Researcher: The target is a TIGR03667 family PPOX class F420-dependent oxidoreductase from the Terrabacteria group.

Target sequence: MTTDVFPDVSTPYGRRVHDRLRDERVIWLITAAPSGTPQPNPVWFVRVGDDIVIYNDNQSDRLAWLRDRPRVALHLNANDRGGDVVVLTGRAEIFDDGPLPQDQPEYLDKYRDDMERVSGSLEAFGERYSVGMRVRVTKVRGF

Starting antibody Fv, numbered sequentially along each chain: VH: QVQLVQSGAEVKKPGASVKVSCKAFGYSFTDDRMHWVRQAPGQGLEWVGWINQIEDSINYAQKFQGRVTMTRDTSISTAYMELSRLRSDDTAVYYCARNEGMTIFLDIWGQGTMVTVSS VL: DIQMTQSPSSVSASVGDRVTIACRASESVKHLLNWYQQRPGKAPQLLIYAASKLHSGVPSRFSGSGSGTDFTLTINSLQPEDFATYYCQQNNNKTTTFGGGTKLEIK

Modelled complex:
Amino acid sequence: MTTDVFPDVSTPYGRRVHDRLRDERVIWLITAAPSGTPQPNPVWFVRVGDDIVIYNDNQSDRLAWLRDRPRVALHLNANDRGGDVVVLTGRAEIFDDGPLPQDQPEYLDKYRDDMERVSGSLEAFGERYSVGMRVRVTKVRGF
Amino acid sequence: QVQLVQSGAEVKKPGASVKVSCKAFGYSFTDDRMHWVRQAPGQGLEWVGWINQIEDSINYAQKFQGRVTMTRDTSISTAYMELSRLRSDDTAVYYCARNEGMTIFLDIWGQGTMVTVSS
Amino acid sequence: DIQMTQSPSSVSASVGDRVTIACRASESVKHLLNWYQQRPGKAPQLLIYAASKLHSGVPSRFSGSGSGTDFTLTINSLQPEDFATYYCQQNNNKTTTFGGGTKLEIK
């Protein structure tokens, strides 16, 4: 089954996008500060259906900004020549009815060892990175 | 080797301001936080605040709100803490300390900067 | 702000002794509790994070335990270099708070 938003996995680009979102460990999240200044930050992420799920430090200022400025962009690194481009745009929503990072299967599969390394345990990571963000992807572009 | 090197000791009069610098070596600024922690002579550690090294994100301890300003210059990998309207009880060693990325601890500390406030 | 209370404020001990230092938080800090060692005239150094996890290079004679509001640091078989001041630190929220410190002195 394909989604209208993500490129068809039967195409080379669609397959590349799928594989990179599954395998790459860091994506750039771009939010708007109250001043209007774009704020790019590298974050851990997983794709879940048409959503990108990010867990945030419960001390981050960007959580407050998202209530008023929910439109965001995400992008992977380009190659050294400016190719291999994947850009996602969508709307961010903070969730409190979804799983913690240690209970999110795709996130745990991707980051278990890193979560233990940075916080000492899965429990400590979930305690600190307790604020879930769901980016509902509305457009994918690149080449 | 990762290292934080702070500016030298300062002697100030009450009512003045002081600006302490903290230069990072051996890493590029990332989504890290630089904390400032002070220690008055013979006393314990007191957290002043943190500044993110990349994004516009700052958090000050309530006690210092309105008197402290933390800034950074990413082009020279340097963080700053400025404390204004100094009083004698601001006499302390001021440390910078790194909170790397998503970690929950302060792993690298500067050597400390003695700030003496006397009339 | 979460208040951190350390006890005792000082302790005298001999090389080879076992020492336990307590840290209590005014409200739950879950597992987000660190321990630091500070030798005289030096900056603090991280010993333990997430209540019980040893930082890289820290000798196994150091251990930490606890969660919520009550935490302990234990030093087994004290060595001469362990005579220092020890601080707990909570990092559960936007702010962080250190305990008042425990000075460990040679008897």

Modeller: The structures and binding effects discussed here are computed predictions, not experimental findings.

Researcher: What happens to binding with VH glutamate 55 to arginine and VL leucine 32 to alanine?

Modeller: It likely falls sharply, so the starting design remains the template. VH Glu55 forms a salt bridge with target Arg62, and VL Leu32 rests against target Ala124, Glu127 and Arg128. The variant cannot be placed reliably, but charge repulsion and lost packing are plausible causes.

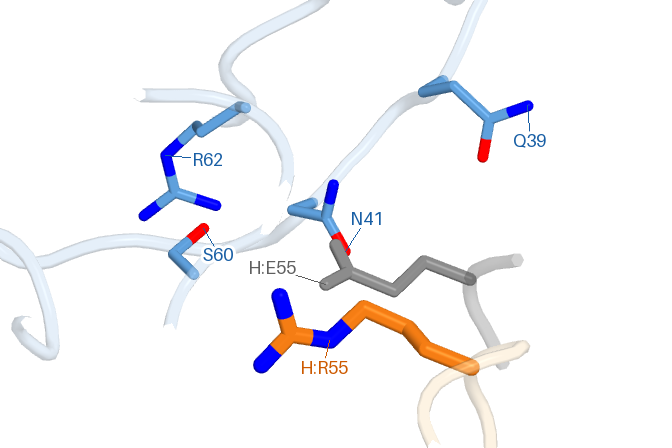
VH glutamate 55 to arginine near target Asn41 and Arg62, with the old side chain gray, the new one orange and target residues blue. Only one of the repeated predictions is pictured each time, with dashes for its possible hydrogen bonds; the text goes by what most predictions agree on, which may be fewer bonds.

Researcher: VH aspartate 56 to glycine with VH isoleucine 104 to threonine: keep or toss?

Modeller: Toss; predicted binding worsens. VH Ile104 lies against target Ser119 and Arg128, whereas the smaller threonine keeps only Arg128. VH Gly56 also loses the aspartate's faint contacts, so either mutation could contribute.

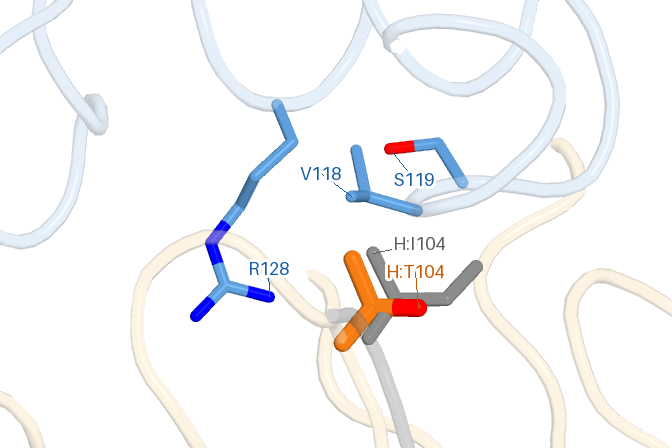
VH isoleucine 104 to threonine, with target Val118, Ser119 and Arg128.

Researcher: For VH serine 57 to asparagine with VL alanine 50 to histidine, which way does binding move?

Modeller: Steeply downward, by prediction. VH Ser57 hydrogen-bonds to target Asp61, and VL Ala50 grazes target Ser119, Gly120 and Ala124. Histidine may crowd that spot, though the variant's placement is too uncertain to tell.

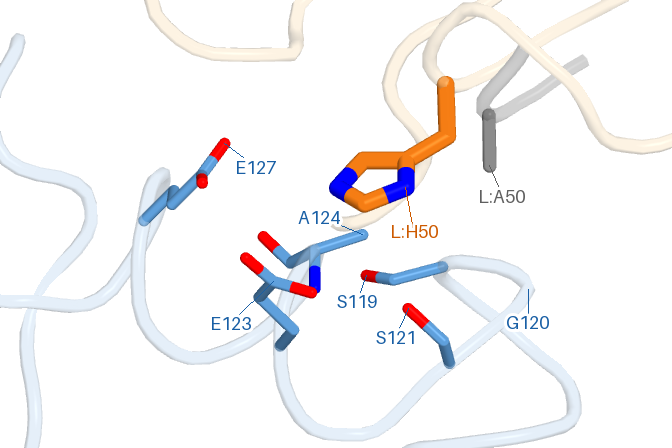
VL alanine 50 to histidine, with target Ser119, Gly120 and Ala124.

Researcher: Is VH arginine 33 to glutamate with VH threonine 103 to serine favourable?

Modeller: No, it is predicted to be strongly unfavourable. VH Arg33 pairs with target Asp57 and hydrogen-bonds to Gln59, while VH Thr103 meets target Val118. No dependable structure emerges, but glutamate would plausibly repel that aspartate.

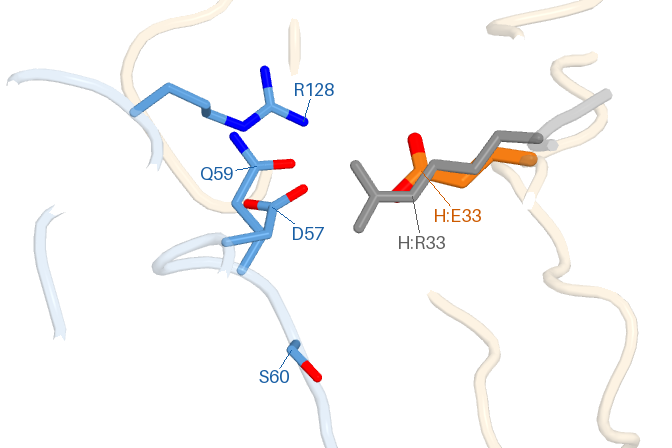
VH arginine 33 to glutamate, with target Asp57, Gln59 and Arg128.

Researcher: If I introduce VH aspartate 56 to leucine and VL lysine 53 to threonine, does binding go down?

Modeller: No, it likely goes up, and this becomes the template. VH Leu56 only brushes target Gln39, and VL Thr53 sits against target Gly120 as lysine did. Those contacts explain little, although nearby VH Ile54 gains packing against target Pro42, which may help.

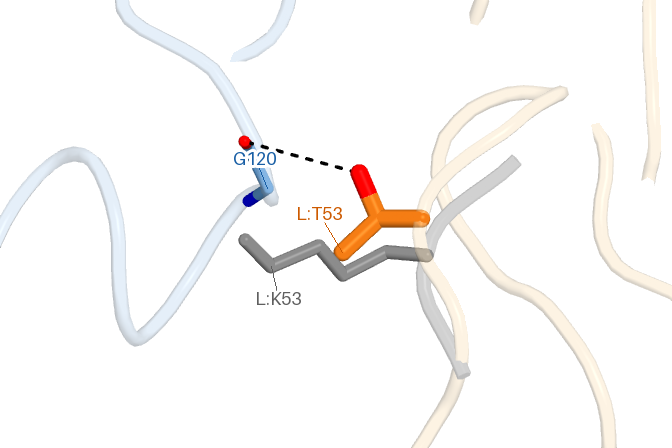
VL lysine 53 to threonine, with target Gly120.

Researcher: What happens with VH methionine 102 to leucine and VH isoleucine 104 to valine?

Modeller: Binding likely drops a great deal. VH Met102 nestles among target Trp44, Val118, Phe125 and Tyr129, and VH Ile104 meets target Ser119 and Arg128, with a backbone hydrogen bond to Val118. The variant has no trustworthy placement. Both replacements are hydrophobic, which suggests that shape and reach also matter here.

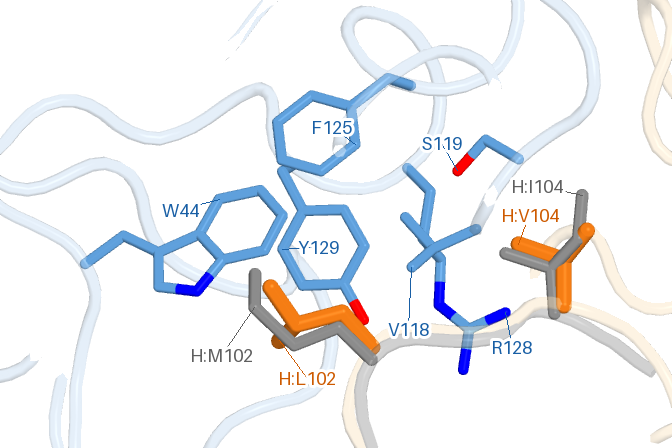
VH methionine 102 to leucine and isoleucine 104 to valine, with target Trp44, Val118, Phe125, Arg128 and Tyr129.

Researcher: VH glutamate 55 to aspartate with VL tyrosine 49 to tryptophan: keep or toss?

Modeller: Toss; modelled binding worsens. VH Asp55 retains the salt bridge to target Arg62, and VL Trp49 adds target Val118 to the Ser119 and Gly120 contacts. However, VH Ile104 loses target Ser119, so the larger ring may disturb neighbouring packing.

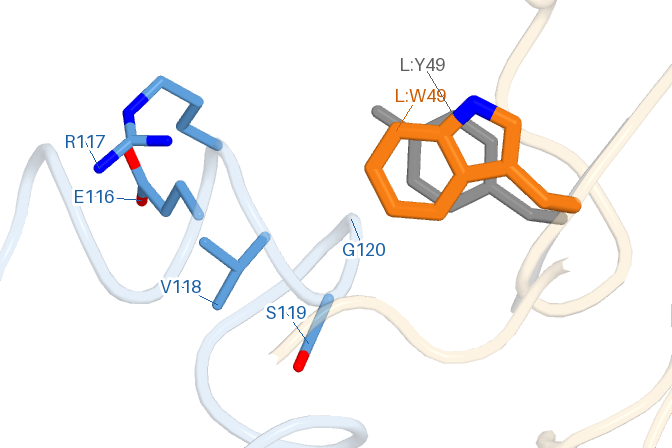
VL tyrosine 49 to tryptophan, with target Val118, Ser119 and Gly120.

Researcher: Which direction does binding take with VH phenylalanine 105 to tyrosine and VL histidine 31 to tyrosine?

Modeller: Downward, in the prediction. Either ring at VH 105 merely skims target Val118. VL Tyr31 trades histidine's hydrogen bonds with target Glu127 for bonds to the backbone of Glu123 and Ala124. Other contacts rearrange, with VH Arg33 and VH Met102 losing hydrogen bonds to target Gln59 and Tyr129, respectively. The new contacts apparently do not compensate.

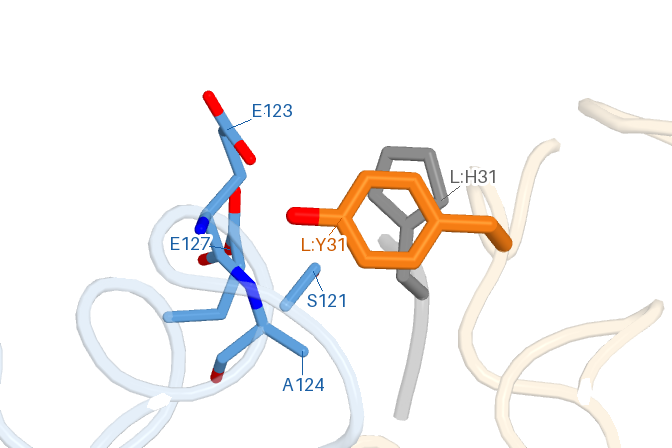
VL histidine 31 to tyrosine, with target Glu123, Ala124 and Glu127.

Researcher: Would VH threonine 103 to phenylalanine with VL lysine 94 to isoleucine be favourable?

Modeller: It is predicted to be about neutral, so the template stays. VH Phe103 reaches target Arg117 as well as Val118. VL Ile94 keeps target Gln59 but gives up the salt bridge to Asp61, and VH Ile54 loses target Pro42. Gains and losses may cancel.

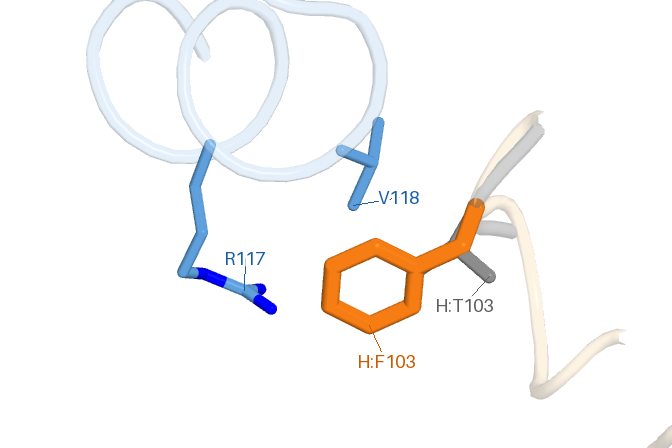
VH threonine 103 to phenylalanine, with target Arg117 and Val118.

Researcher: If I introduce VH threonine 103 to glutamine and VL leucine 32 to phenylalanine, does binding go down?

Modeller: Yes, it likely drops. VH Gln103 scarcely reaches target Val118, and VL Phe32 loses target Ala124. The salt bridge between VH Arg33 and target Asp57 also disappears, as does some packing elsewhere, suggesting a wider shift in fit.

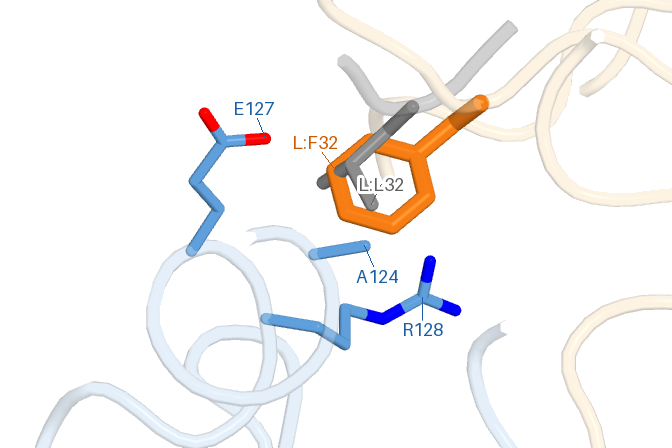
VL leucine 32 to phenylalanine, with target Ala124, Glu127 and Arg128.

Researcher: What happens with VH isoleucine 54 to valine and VL threonine 53 to asparagine?

Modeller: Binding likely stays about level, and the template is unchanged. The shorter VH Val54 only grazes target Asn41 and Pro42, where isoleucine packs. VL Asn53 still meets target Gly120, and VL Asn91 gains a hydrogen bond to target Arg128, perhaps offsetting the loss.

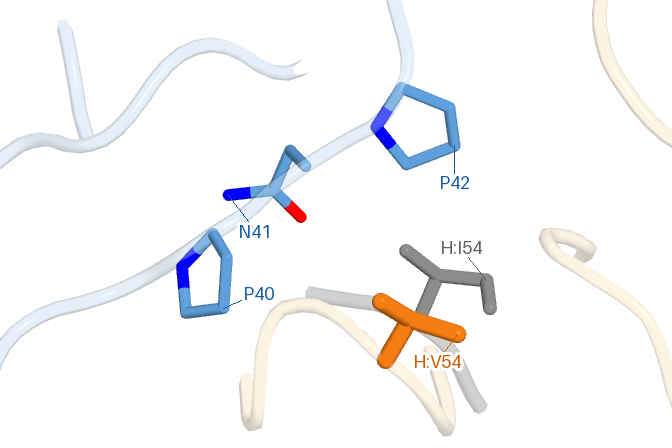
VH isoleucine 54 to valine, with target Pro40, Asn41 and Pro42.

Researcher: VH isoleucine 54 to leucine with VL asparagine 92 to leucine: keep or toss?

Modeller: Keep; predicted binding improves, making this the template. VH Leu54 retains packing against target Pro42 but not Asn41. VL Leu92 lightly touches target Asn58 and Gln59, as asparagine did, and now Glu127. These contacts do not clearly explain the gain.

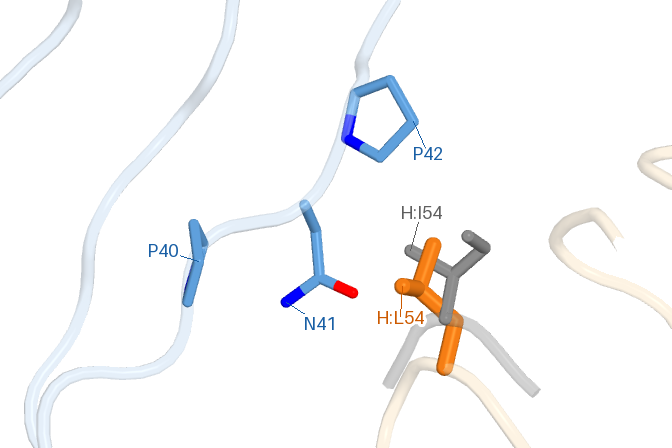
VH isoleucine 54 to leucine, with target Pro40, Asn41 and Pro42.

Researcher: For VH arginine 33 to glycine with VL threonine 53 to histidine, which way does binding move?

Modeller: Downward, as modelled. VH Gly33 gives up the salt bridge to target Asp57 and the hydrogen bond to Gln59, while VL His53 preserves contact with target Gly120. Losing arginine seems the likelier cause, even though that removes a like charge near target Arg128.

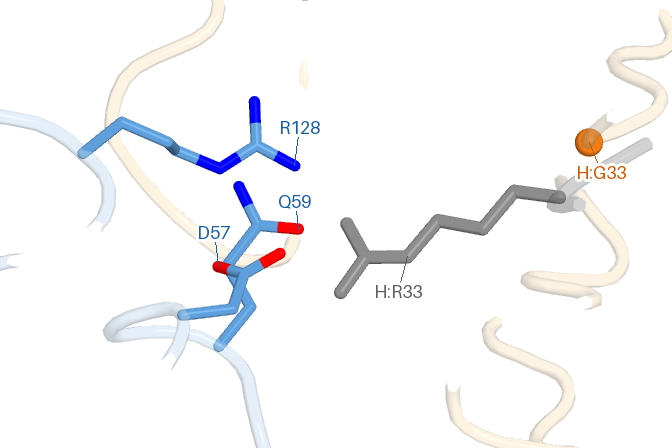
VH arginine 33 to glycine, with target Asp57, Gln59 and Arg128.

Researcher: Is VH leucine 54 to histidine with VH isoleucine 104 to asparagine favourable?

Modeller: No, it is expected to be unfavourable. VH His54 loses the packing against target Pro42. VH Asn104 gains a hydrogen bond to target Arg128 but loses Ser119 and the backbone bond to Val118. Polar side chains may fit these spots less well.

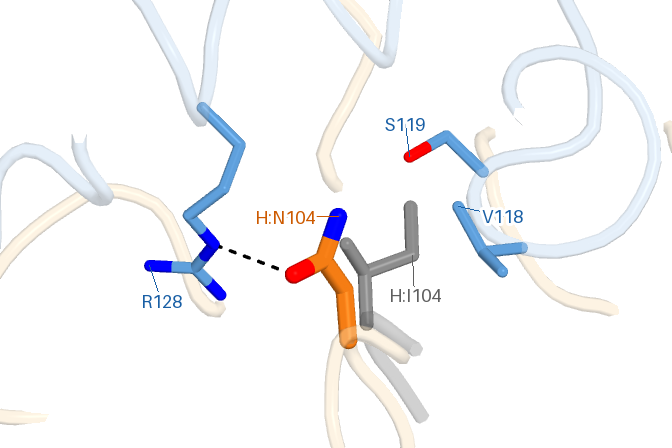
VH isoleucine 104 to asparagine, with target Val118, Ser119 and Arg128.

Researcher: If I introduce VH aspartate 31 to asparagine and VH glycine 101 to tryptophan, does binding go down?

Modeller: No, it likely rises, and this becomes the template. VH Gly101 only brushes target Tyr129, whereas tryptophan lies against target Val26, Pro42 and Trp44, plausibly burying a hydrophobic patch. VH Asn31 picks up a faint contact with target Pro42, and VH Glu55 regains packing against target Asn41.

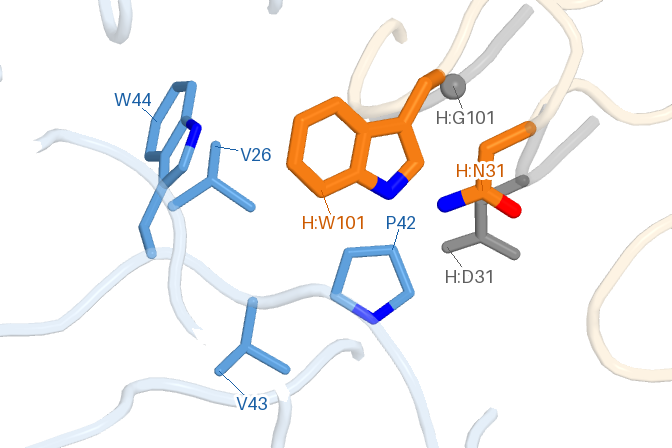
VH glycine 101 to tryptophan and aspartate 31 to asparagine, with target Val26, Pro42 and Trp44.

Researcher: What happens with VH tryptophan 101 to glycine and VL leucine 92 to phenylalanine?

Modeller: Binding likely goes down, so the template stays. VH Gly101 leaves the hydrophobic patch, and VH Leu54 loses target Pro42. VL Phe92 keeps leucine's backbone hydrogen bond to target Gln59. This supports a role for the tryptophan, although the paired mutation prevents isolating it.

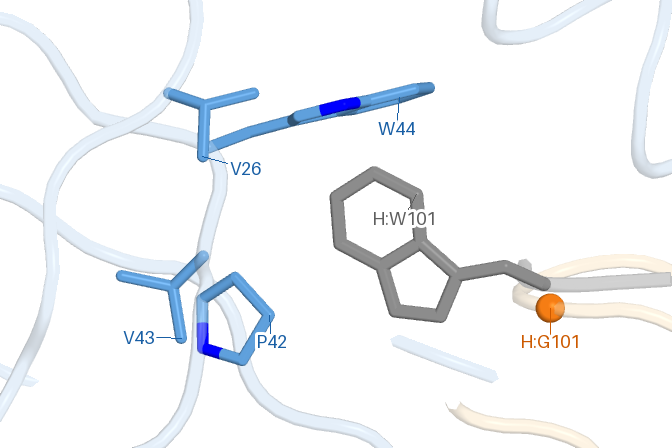
VH tryptophan 101 to glycine, with target Val26, Pro42 and Trp44.

Researcher: Which design is best overall?

Modeller: The current template, which is predicted to bind far better than the start and has a confidently modelled interface. It carries VH Asn31, Leu54, Leu56 and Trp101, with VL Thr53 and Leu92.

Its sequence: VH: QVQLVQSGAEVKKPGASVKVSCKAFGYSFTNDRMHWVRQAPGQGLEWVGWINQLELSINYAQKFQGRVTMTRDTSISTAYMELSRLRSDDTAVYYCARNEWMTIFLDIWGQGTMVTVSS VL: DIQMTQSPSSVSASVGDRVTIACRASESVKHLLNWYQQRPGKAPQLLIYAASTLHSGVPSRFSGSGSGTDFTLTINSLQPEDFATYYCQQNLNKTTTFGGGTKLEIK

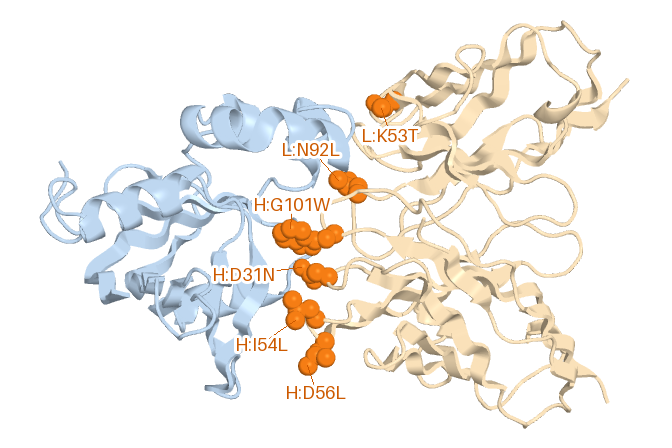
The whole final complex, with the target pale blue, the binder pale orange and side chains that differ from the start as orange spheres.

Researcher: What does this target want from a binder?

Modeller: The predictions favour a closely fitted hydrophobic centre. That means a large aromatic at VH 101 against target Val26, Pro42 and Trp44, flexible VH Met102 among target Trp44, Val118, Phe125 and Tyr129, and VH Ile104 against target Ser119 and Arg128. Leucines at VH 54 and VL 32 extend the packing.

Around that centre, they favour complementary polar partners: VH Arg33 for target Asp57, VH Glu55 for target Arg62, and VL His31 for target Glu127. VL 53 looks more permissive, since every side chain tried there meets target Gly120.

They argue against reversing those charges, shortening VH 104 or making it polar, swapping VH Met102 for leucine, and adding bulk at VL 31, 32, 49 or 50. Because every variant pairs mutations, each single-position preference remains an inference.